# Redesigning an antibody against a DUF2508 protein

The target was a DUF2508 domain-containing protein from Bacillota: MPKTAAREQHVNASDLSPEQQKLLRDVLKAREEWRAAHSYFNNASDPALVDHAILLLEAAERKYMFLLKEAKAQGLTVDAF

The starting antibody Fv, with heavy (HC) and light (LC) chains each numbered sequentially: VH: QVQLVQSGAEVKKPGSSVKVSCKASGYSITLIHTHWVRQAPGQGLEWMGWIDADKDETQYNEKFKGRVTITADKSTSTAYMELSSLRSEDTAVYYCARGLSYLDYWGQGTTVTVSS VL: DIQMTQSPSSLSASVGDRVTITCKASQNIYRLLAWYQQKPGKAPKSLISSASTLQSGVPSRFSGSGSGTDFTLTISSLQPEDFATYFCQQPGKNGWTFGQGTKVEIK

Predicted structure:
Amino acid sequence: MPKTAAREQHVNASDLSPEQQKLLRDVLKAREEWRAAHSYFNNASDPALVDHAILLLEAAERKYMFLLKEAKAQGLTVDAF
Amino acid sequence: QVQLVQSGAEVKKPGSSVKVSCKASGYSITLIHTHWVRQAPGQGLEWMGWIDADKDETQYNEKFKGRVTITADKSTSTAYMELSSLRSEDTAVYYCARGLSYLDYWGQGTTVTVSS
Amino acid sequence: DIQMTQSPSSLSASVGDRVTITCKASQNIYRLLAWYQQKPGKAPKSLISSASTLQSGVPSRFSGSGSGTDFTLTISSLQPEDFATYFCQQPGKNGWTFGQGTKVEIK
Repeated sequence: MPKTAAREQHVNASDLSPEQQKLLRDVLKAREEWRAAHSYFNNASDPALVDHAILLLEAAERKYMFLLKEAKAQGLTVDAF
Repeated sequence: QVQLVQSGAEVKKPGSSVKVSCKASGYSITLIHTHWVRQAPGQGLEWMGWIDADKDETQYNEKFKGRVTITADKSTSTAYMELSSLRSEDTAVYYCARGLSYLDYWGQGTTVTVSS
Repeated sequence: DIQMTQSPSSLSASVGDRVTITCKASQNIYRLLAWYQQKPGKAPKSLISSASTLQSGVPSRFSGSGSGTDFTLTISSLQPEDFATYFCQQPGKNGWTFGQGTKVEIK
């Protein structure tokens, strides 16, 4: 088996408190929600769907940016390999 | 703290290429798009493109499509922008920045001078 | 692509003045508009996102308003450190665009 290089930029979940583990999960979930909203926005062509996609994108972006700032405030480095 | 640090200034001849690096610290470049924006002397800001380093997806400003390549190295948290077939009008400060719908952190800028 | 047109291109004002800068989008961008401040020789700094959301560390004299196609950046009481060029920006699905900039000079 090929030797796996150490992932020095990864945060090991076993080193985190339960509260920090939840924050990490929330950040990663919010990133996926943002990506889905961004994809929907990029692919929407019907004006009514574009309006809906914009609202979803704005909401998802605000949530994700808030959680990223929260993670930074706790000194967490989140890698989403 | 979030920081974007770019490679140093470049002086290039017409017809050559330049590759500028952008090292992210305080976060992984897989978490948020990295954008490239340039500014010619005395001019406004011109968006060049972005990369989603996690999915290795890019979007380029059509003006630069065919000459610009944006890449990323996830292991070093570093994004790159390469501009080929340089002309004098490509003389500008090149910025990297991160963002989703707006750019919350910017690199210090890299001056690229194209002269014969 | 979506064109962003700022008005005015430049202005001069005195310390304490109320300054208003406008940005018009060529089509509806809802509230997806950001404002940046750039001082000579420096990278731009984010001031406002989503038309009206003030960024961390930005003085409360800055405010943004608008939706759809018409947006405004207001500085309620101009300070000497507000000498800069201001840009609006939209994150269009067919490409991001900036306004051409508004240079604010202190008398």

All structures and outcomes here are a model's predictions, and none was measured.

## Round 1: HC p.Ser101Lys, HC p.Tyr102Thr, LC p.Leu32Ser

HC Ser101 hydrogen-bonded to target Glu61, HC Tyr102 grazed Glu61 and Met65, and LC Leu32 lay against Ile54. Predicted affinity decreased sharply with these replacements. The model could not place the variant reliably; lost hydrogen bonding or hydrophobic packing may have contributed.

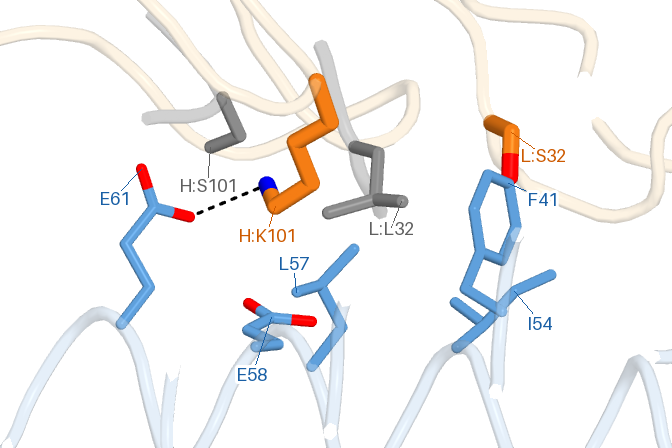
HC p.Ser101Lys and LC p.Leu32Ser near target Ile54 and Glu61, with old side chains gray, new ones orange and target residues blue. Dashes in these pictures mark polar contacts in a single prediction; the discussion ignores those that don't recur across predictions.

## Round 2: HC p.Leu31Met, LC p.Lys93Arg

HC Leu31 touched target Val78 and made a backbone hydrogen bond to Tyr64. LC Lys93 contacted Phe41, Asn42 and the Ala44 backbone. Predicted affinity hardly moved, so the starting design remained the current lead. Both replacements preserved the side chain's character: methionine kept the Tyr64 bond and packed against Phe81 instead, while arginine added a bond to the Phe41 backbone.

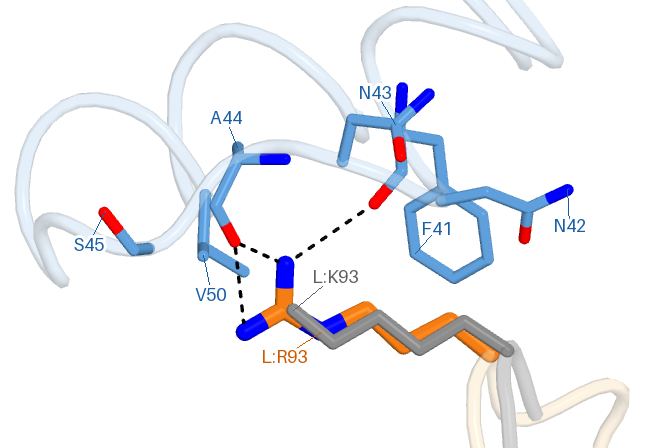
LC p.Lys93Arg beside target Phe41, Asn42 and Ala44.

## Round 3: HC p.Ser28Leu, HC p.Thr30Phe, HC p.Leu31Ser

HC Ser28 rested on target Asp79, while the backbones of HC Thr30 and Leu31 bonded to Arg31 and Tyr64. The variant was inferior by the score and had no dependable pose. Adding bulk at two positions while removing a hydrophobic side chain may have unsettled this loop.

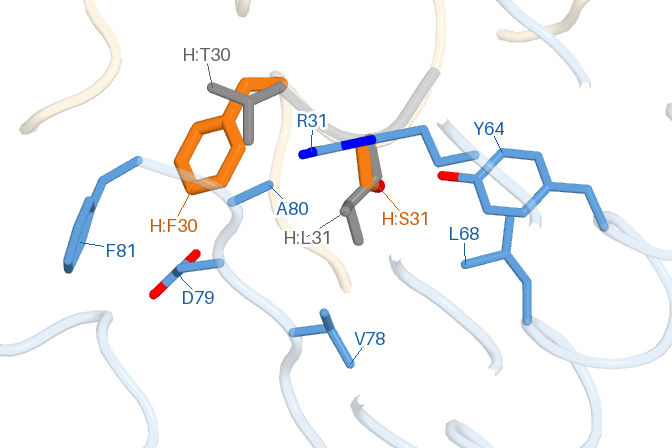
HC p.Leu31Ser and HC p.Thr30Phe, overlaid on the earlier pose, near target Arg31, Tyr64 and Val78.

## Round 4: HC p.Leu100Phe, LC p.Thr53Glu

HC Leu100 nestled among target Trp34, Glu61, Tyr64 and Met65, whereas LC Thr53 only brushed Arg62. This pair was expected to hurt binding badly, and its placement was uncertain. A rigid ring may not fit the leucine's enclosed site, although the glutamate could share the blame.

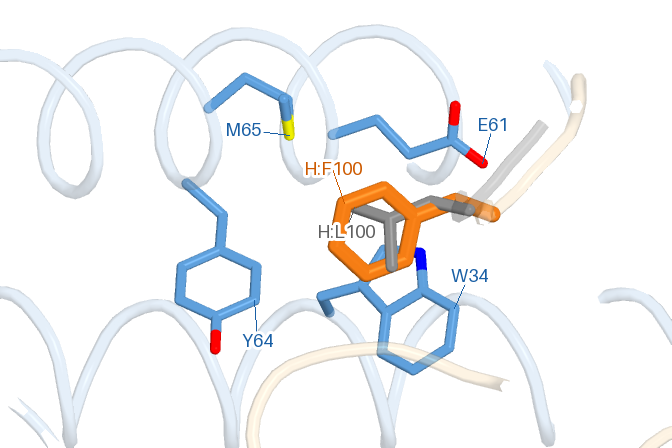
HC p.Leu100Phe among target Trp34, Glu61, Tyr64 and Met65.

## Round 5: HC p.Leu31Tyr, HC p.Asp52Tyr

HC Leu31 sat by target Tyr64 and Val78, and HC Asp52 formed a salt bridge with Arg35. With two tyrosines, predicted affinity decreased steeply. No trustworthy pose emerged, but tyrosine cannot supply aspartate's charge, and either ring may have crowded the interface.

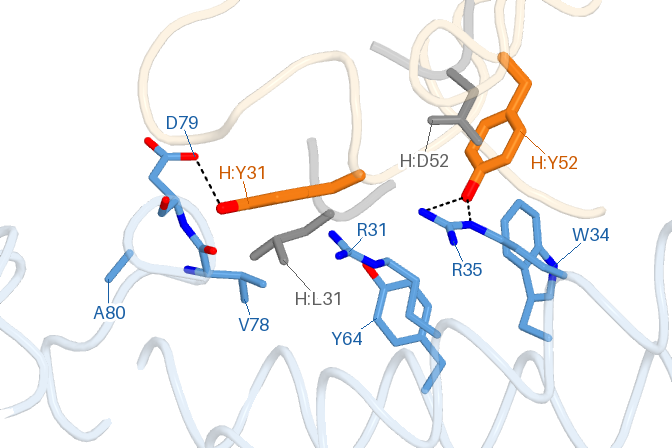
HC p.Leu31Tyr and HC p.Asp52Tyr near target Arg35, Tyr64 and Val78.

## Round 6: HC p.Asp54Asn, LC p.Arg31Thr

HC Asp54 paired with target Arg35, though it also lay near the like-charged Glu32. LC Arg31 paired with Glu58. The result was far inferior by the score, with its binding position unresolved. Neutralizing both residues presumably cost two salt bridges at once.

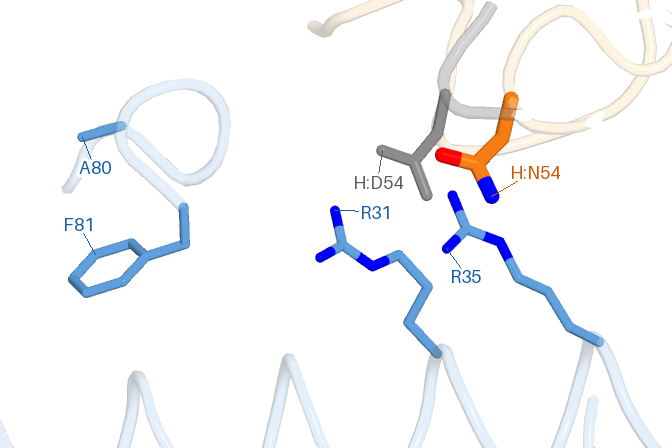
HC p.Asp54Asn near target Arg31 and Arg35.

## Round 7: HC p.Ser28Asp, HC p.His33Leu

HC Ser28 touched target Asp79, and HC His33 leaned on Trp34. The replacements were expected to make little difference and were not kept. Leucine maintained the Trp34 contact, while the new aspartate put a negative charge beside Asp79. Both may have been tolerated, or their effects may have cancelled.

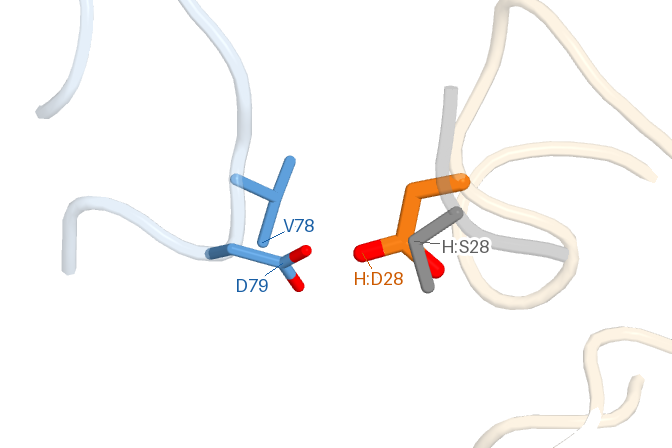
HC p.Ser28Asp beside target Val78 and Asp79.

## Round 8: HC p.Asp52Glu, LC p.Gly92Phe

HC Asp52 held its salt bridge to target Arg35, and LC Gly92 scarcely reached Phe41. Predicted affinity increased, and this variant became the current lead.

The longer glutamate kept the bridge, while phenylalanine packed against Phe41. Neighboring LC Lys93 gave up its Phe41 packing but bonded to the Asn42 backbone. Covering an aromatic surface plausibly helped, though neither replacement was tested alone.

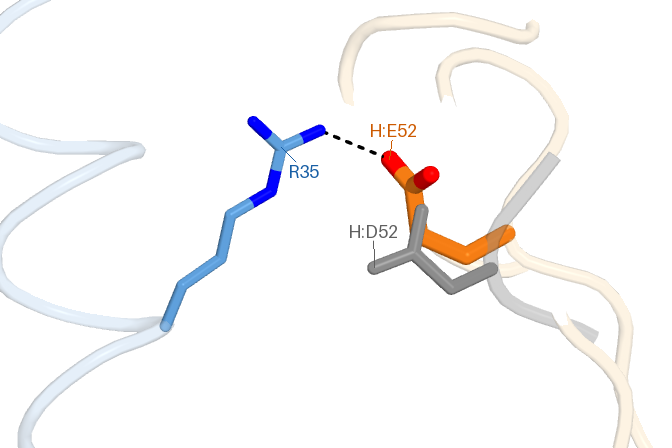
HC p.Asp52Glu beside target Arg35.

## Round 9: HC p.Thr30Ser, LC p.Tyr30Leu

The HC Thr30 backbone bonded to target Arg31, and LC Tyr30 covered Val50, Asp51 and Ile54. The pair proved inferior to the current lead by the score. Serine preserved the bond, but leucine missed Val50, and LC Leu32 lost contact with Glu58. The broader ring probably covered this patch better.

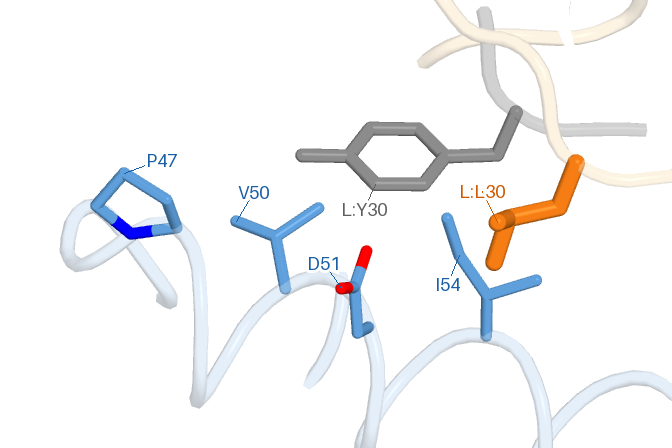
LC p.Tyr30Leu near target Val50, Asp51 and Ile54.

## Round 10: HC p.His33Leu, HC p.Lys55Arg, HC p.Ser101Thr

HC His33 contacted target Trp34, HC Lys55 lay against the like-charged Arg35, and HC Ser101 hydrogen-bonded to Glu61. Together, the replacements were expected to help, and all three entered the current lead.

Leucine stayed on Trp34. Arginine remained beside Arg35 but added a salt bridge to Glu32. Threonine, with its extra methyl group, packed against Leu57 and Glu61 while keeping the hydrogen bonds. Those additions seem likelier contributors than the leucine, which had brought no net gain in round 7.

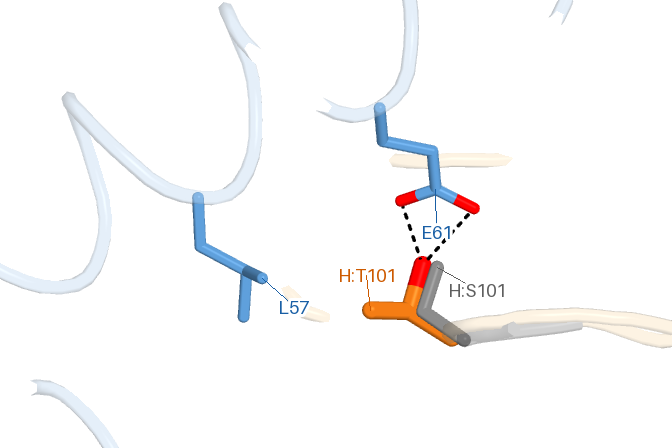
HC p.Ser101Thr beside target Leu57 and Glu61.

## Round 11: HC p.Arg55His, HC p.Thr101Lys

HC Arg55 bridged to target Glu32, and HC Thr101 engaged Leu57 and Glu61. Predicted affinity decreased. Histidine lost the Glu32 bridge, lysine traded the Glu61 hydrogen bonds for a salt bridge, and HC Asp54 surrendered Arg35 to HC Glu57. Lysine at HC 101 had also featured in round 1, suggesting that a small hydroxyl side chain suited this spot better.

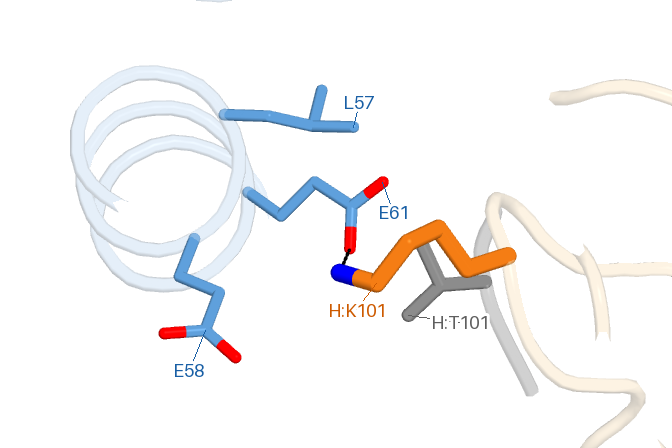
HC p.Thr101Lys near target Leu57, Glu58 and Glu61.

## Round 12: HC p.Gly26Tyr, HC p.Ser28Asn, LC p.Phe92Tyr

HC Gly26 skimmed target Lys72, HC Ser28 now had no stable partner, and LC Phe92 touched Phe41 and Ile54. The variant was level by the score, so the current lead stood. HC Tyr26 grazed Val78, HC Asn28 engaged Val78 and Phe81, and LC Tyr92 kept only Phe41. Gains at one edge perhaps offset the loss at the other.

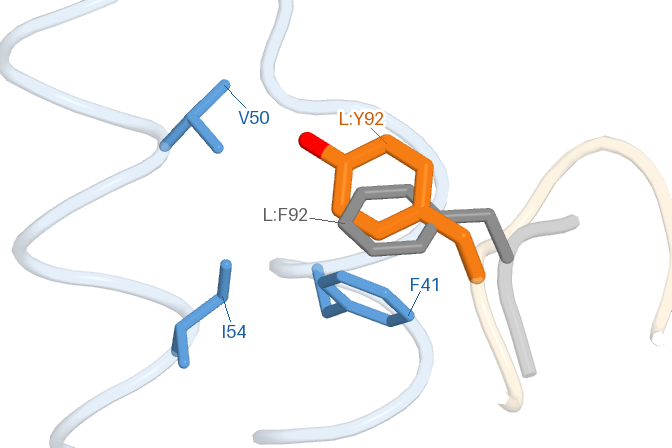
LC p.Phe92Tyr near target Phe41, Val50 and Ile54.

## Round 13: HC p.Asp54Asn, HC p.Arg55Glu

HC Asp54 now bridged to both target Arg31 and Arg35, and HC Arg55 to Glu32. These replacements were expected to hurt binding. Asparagine still touched Arg35 without a salt bridge, and glutamate found no lasting partner. Together with round 6, this hinted that the negative charge belonged at HC 54 and could not simply move next door.

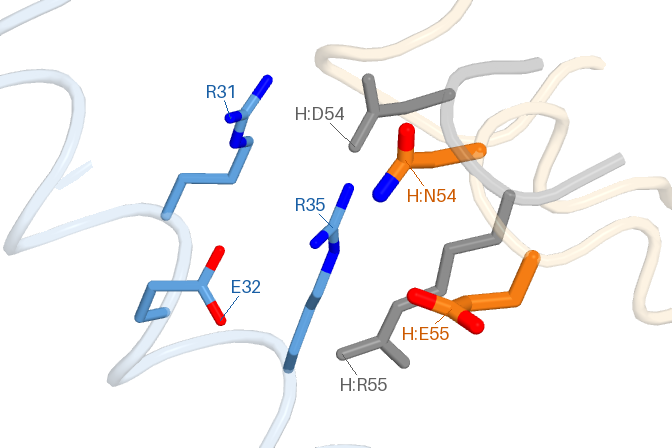
HC p.Asp54Asn and HC p.Arg55Glu near target Arg31, Glu32 and Arg35.

## Round 14: LC p.Leu33Phe, LC p.Ser50Gly

LC Leu33 had no consistent target contact, and LC Ser50 just reached target Glu58. The variant was superior by the score and became the current lead.

Neither new residue steadily touched the target. Elsewhere, the HC Gly26 backbone bonded to Lys72, LC Phe92 gained Val50, and LC Lys93 regained Phe41, while losses included round 10's Glu32 bridge and Leu57 packing. The loops may have resettled, but the contacts did not clearly explain the gain.

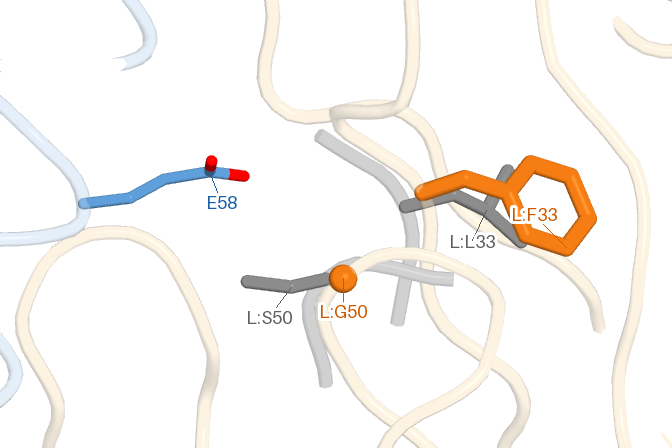
LC p.Ser50Gly and LC p.Leu33Phe with target Glu58.

## Round 15: LC p.Arg31Lys, LC p.Leu32Ile

LC Arg31 now paired with target Asp51, and LC Leu32 touched Phe41 and Ile54. Predicted affinity was essentially unchanged, and the current lead stayed. Lysine lost the salt bridge and isoleucine kept only Ile54, suggesting that the lost contacts were dispensable here.

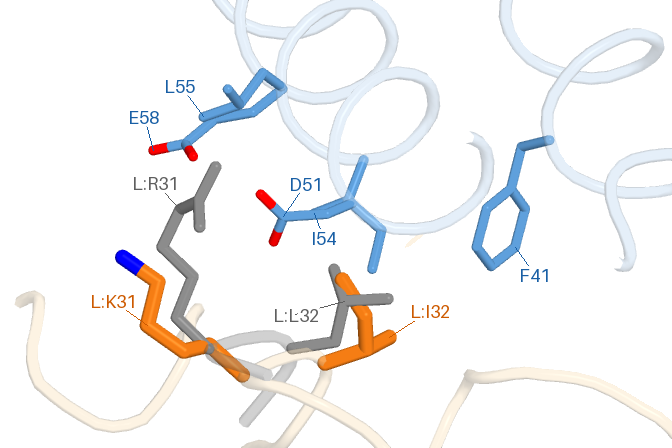
LC p.Arg31Lys and LC p.Leu32Ile near target Phe41, Asp51 and Ile54.

## The final design

The best design combined the replacements from rounds 8, 10 and 14. It had a confidently modelled interface and was far superior to the start by the score.

Its sequence was: VH: QVQLVQSGAEVKKPGSSVKVSCKASGYSITLILTHWVRQAPGQGLEWMGWIEADRDETQYNEKFKGRVTITADKSTSTAYMELSSLRSEDTAVYYCARGLTYLDYWGQGTTVTVSS VL: DIQMTQSPSSLSASVGDRVTITCKASQNIYRLFAWYQQKPGKAPKSLISGASTLQSGVPSRFSGSGSGTDFTLTISSLQPEDFATYFCQQPFKNGWTFGQGTKVEIK

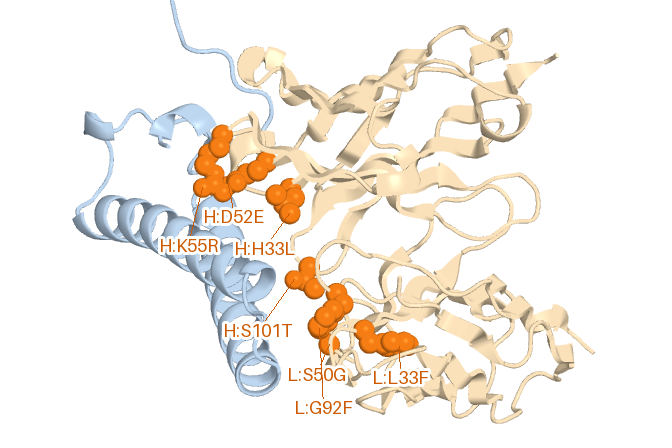
The final complex, with the target pale blue, the binder pale orange and changed side chains as orange spheres.

## What this target wants

Since replacements always came in groups, preferences at single positions remain inferences.

The predictions favored acidic residues at HC 52 and 54, facing target Arg35 and Arg31, with arginine accepted at HC 55. At the center, they favored leucine at HC 100 against target Trp34, Glu61 and Met65, and a small hydroxyl side chain at HC 101 for Glu61. HC 31 suited leucine or methionine, with its backbone bonded to target Tyr64.

On the light chain, they favored aromatic rings at LC 30 and 92 and an aliphatic residue at LC 32, together covering target Phe41, Val50 and Ile54. Lysine or arginine at LC 93 reached the target backbone at Ala44. The pairing of LC Phe33 and Gly50 appeared to help indirectly.

The changes to avoid, going by the variants predicted to bind less well, were removing the charge at HC 52 or 54, putting rings at HC 30, 31 or 100, placing lysine at HC 101, and shrinking the side chains that covered the target's hydrophobic patches.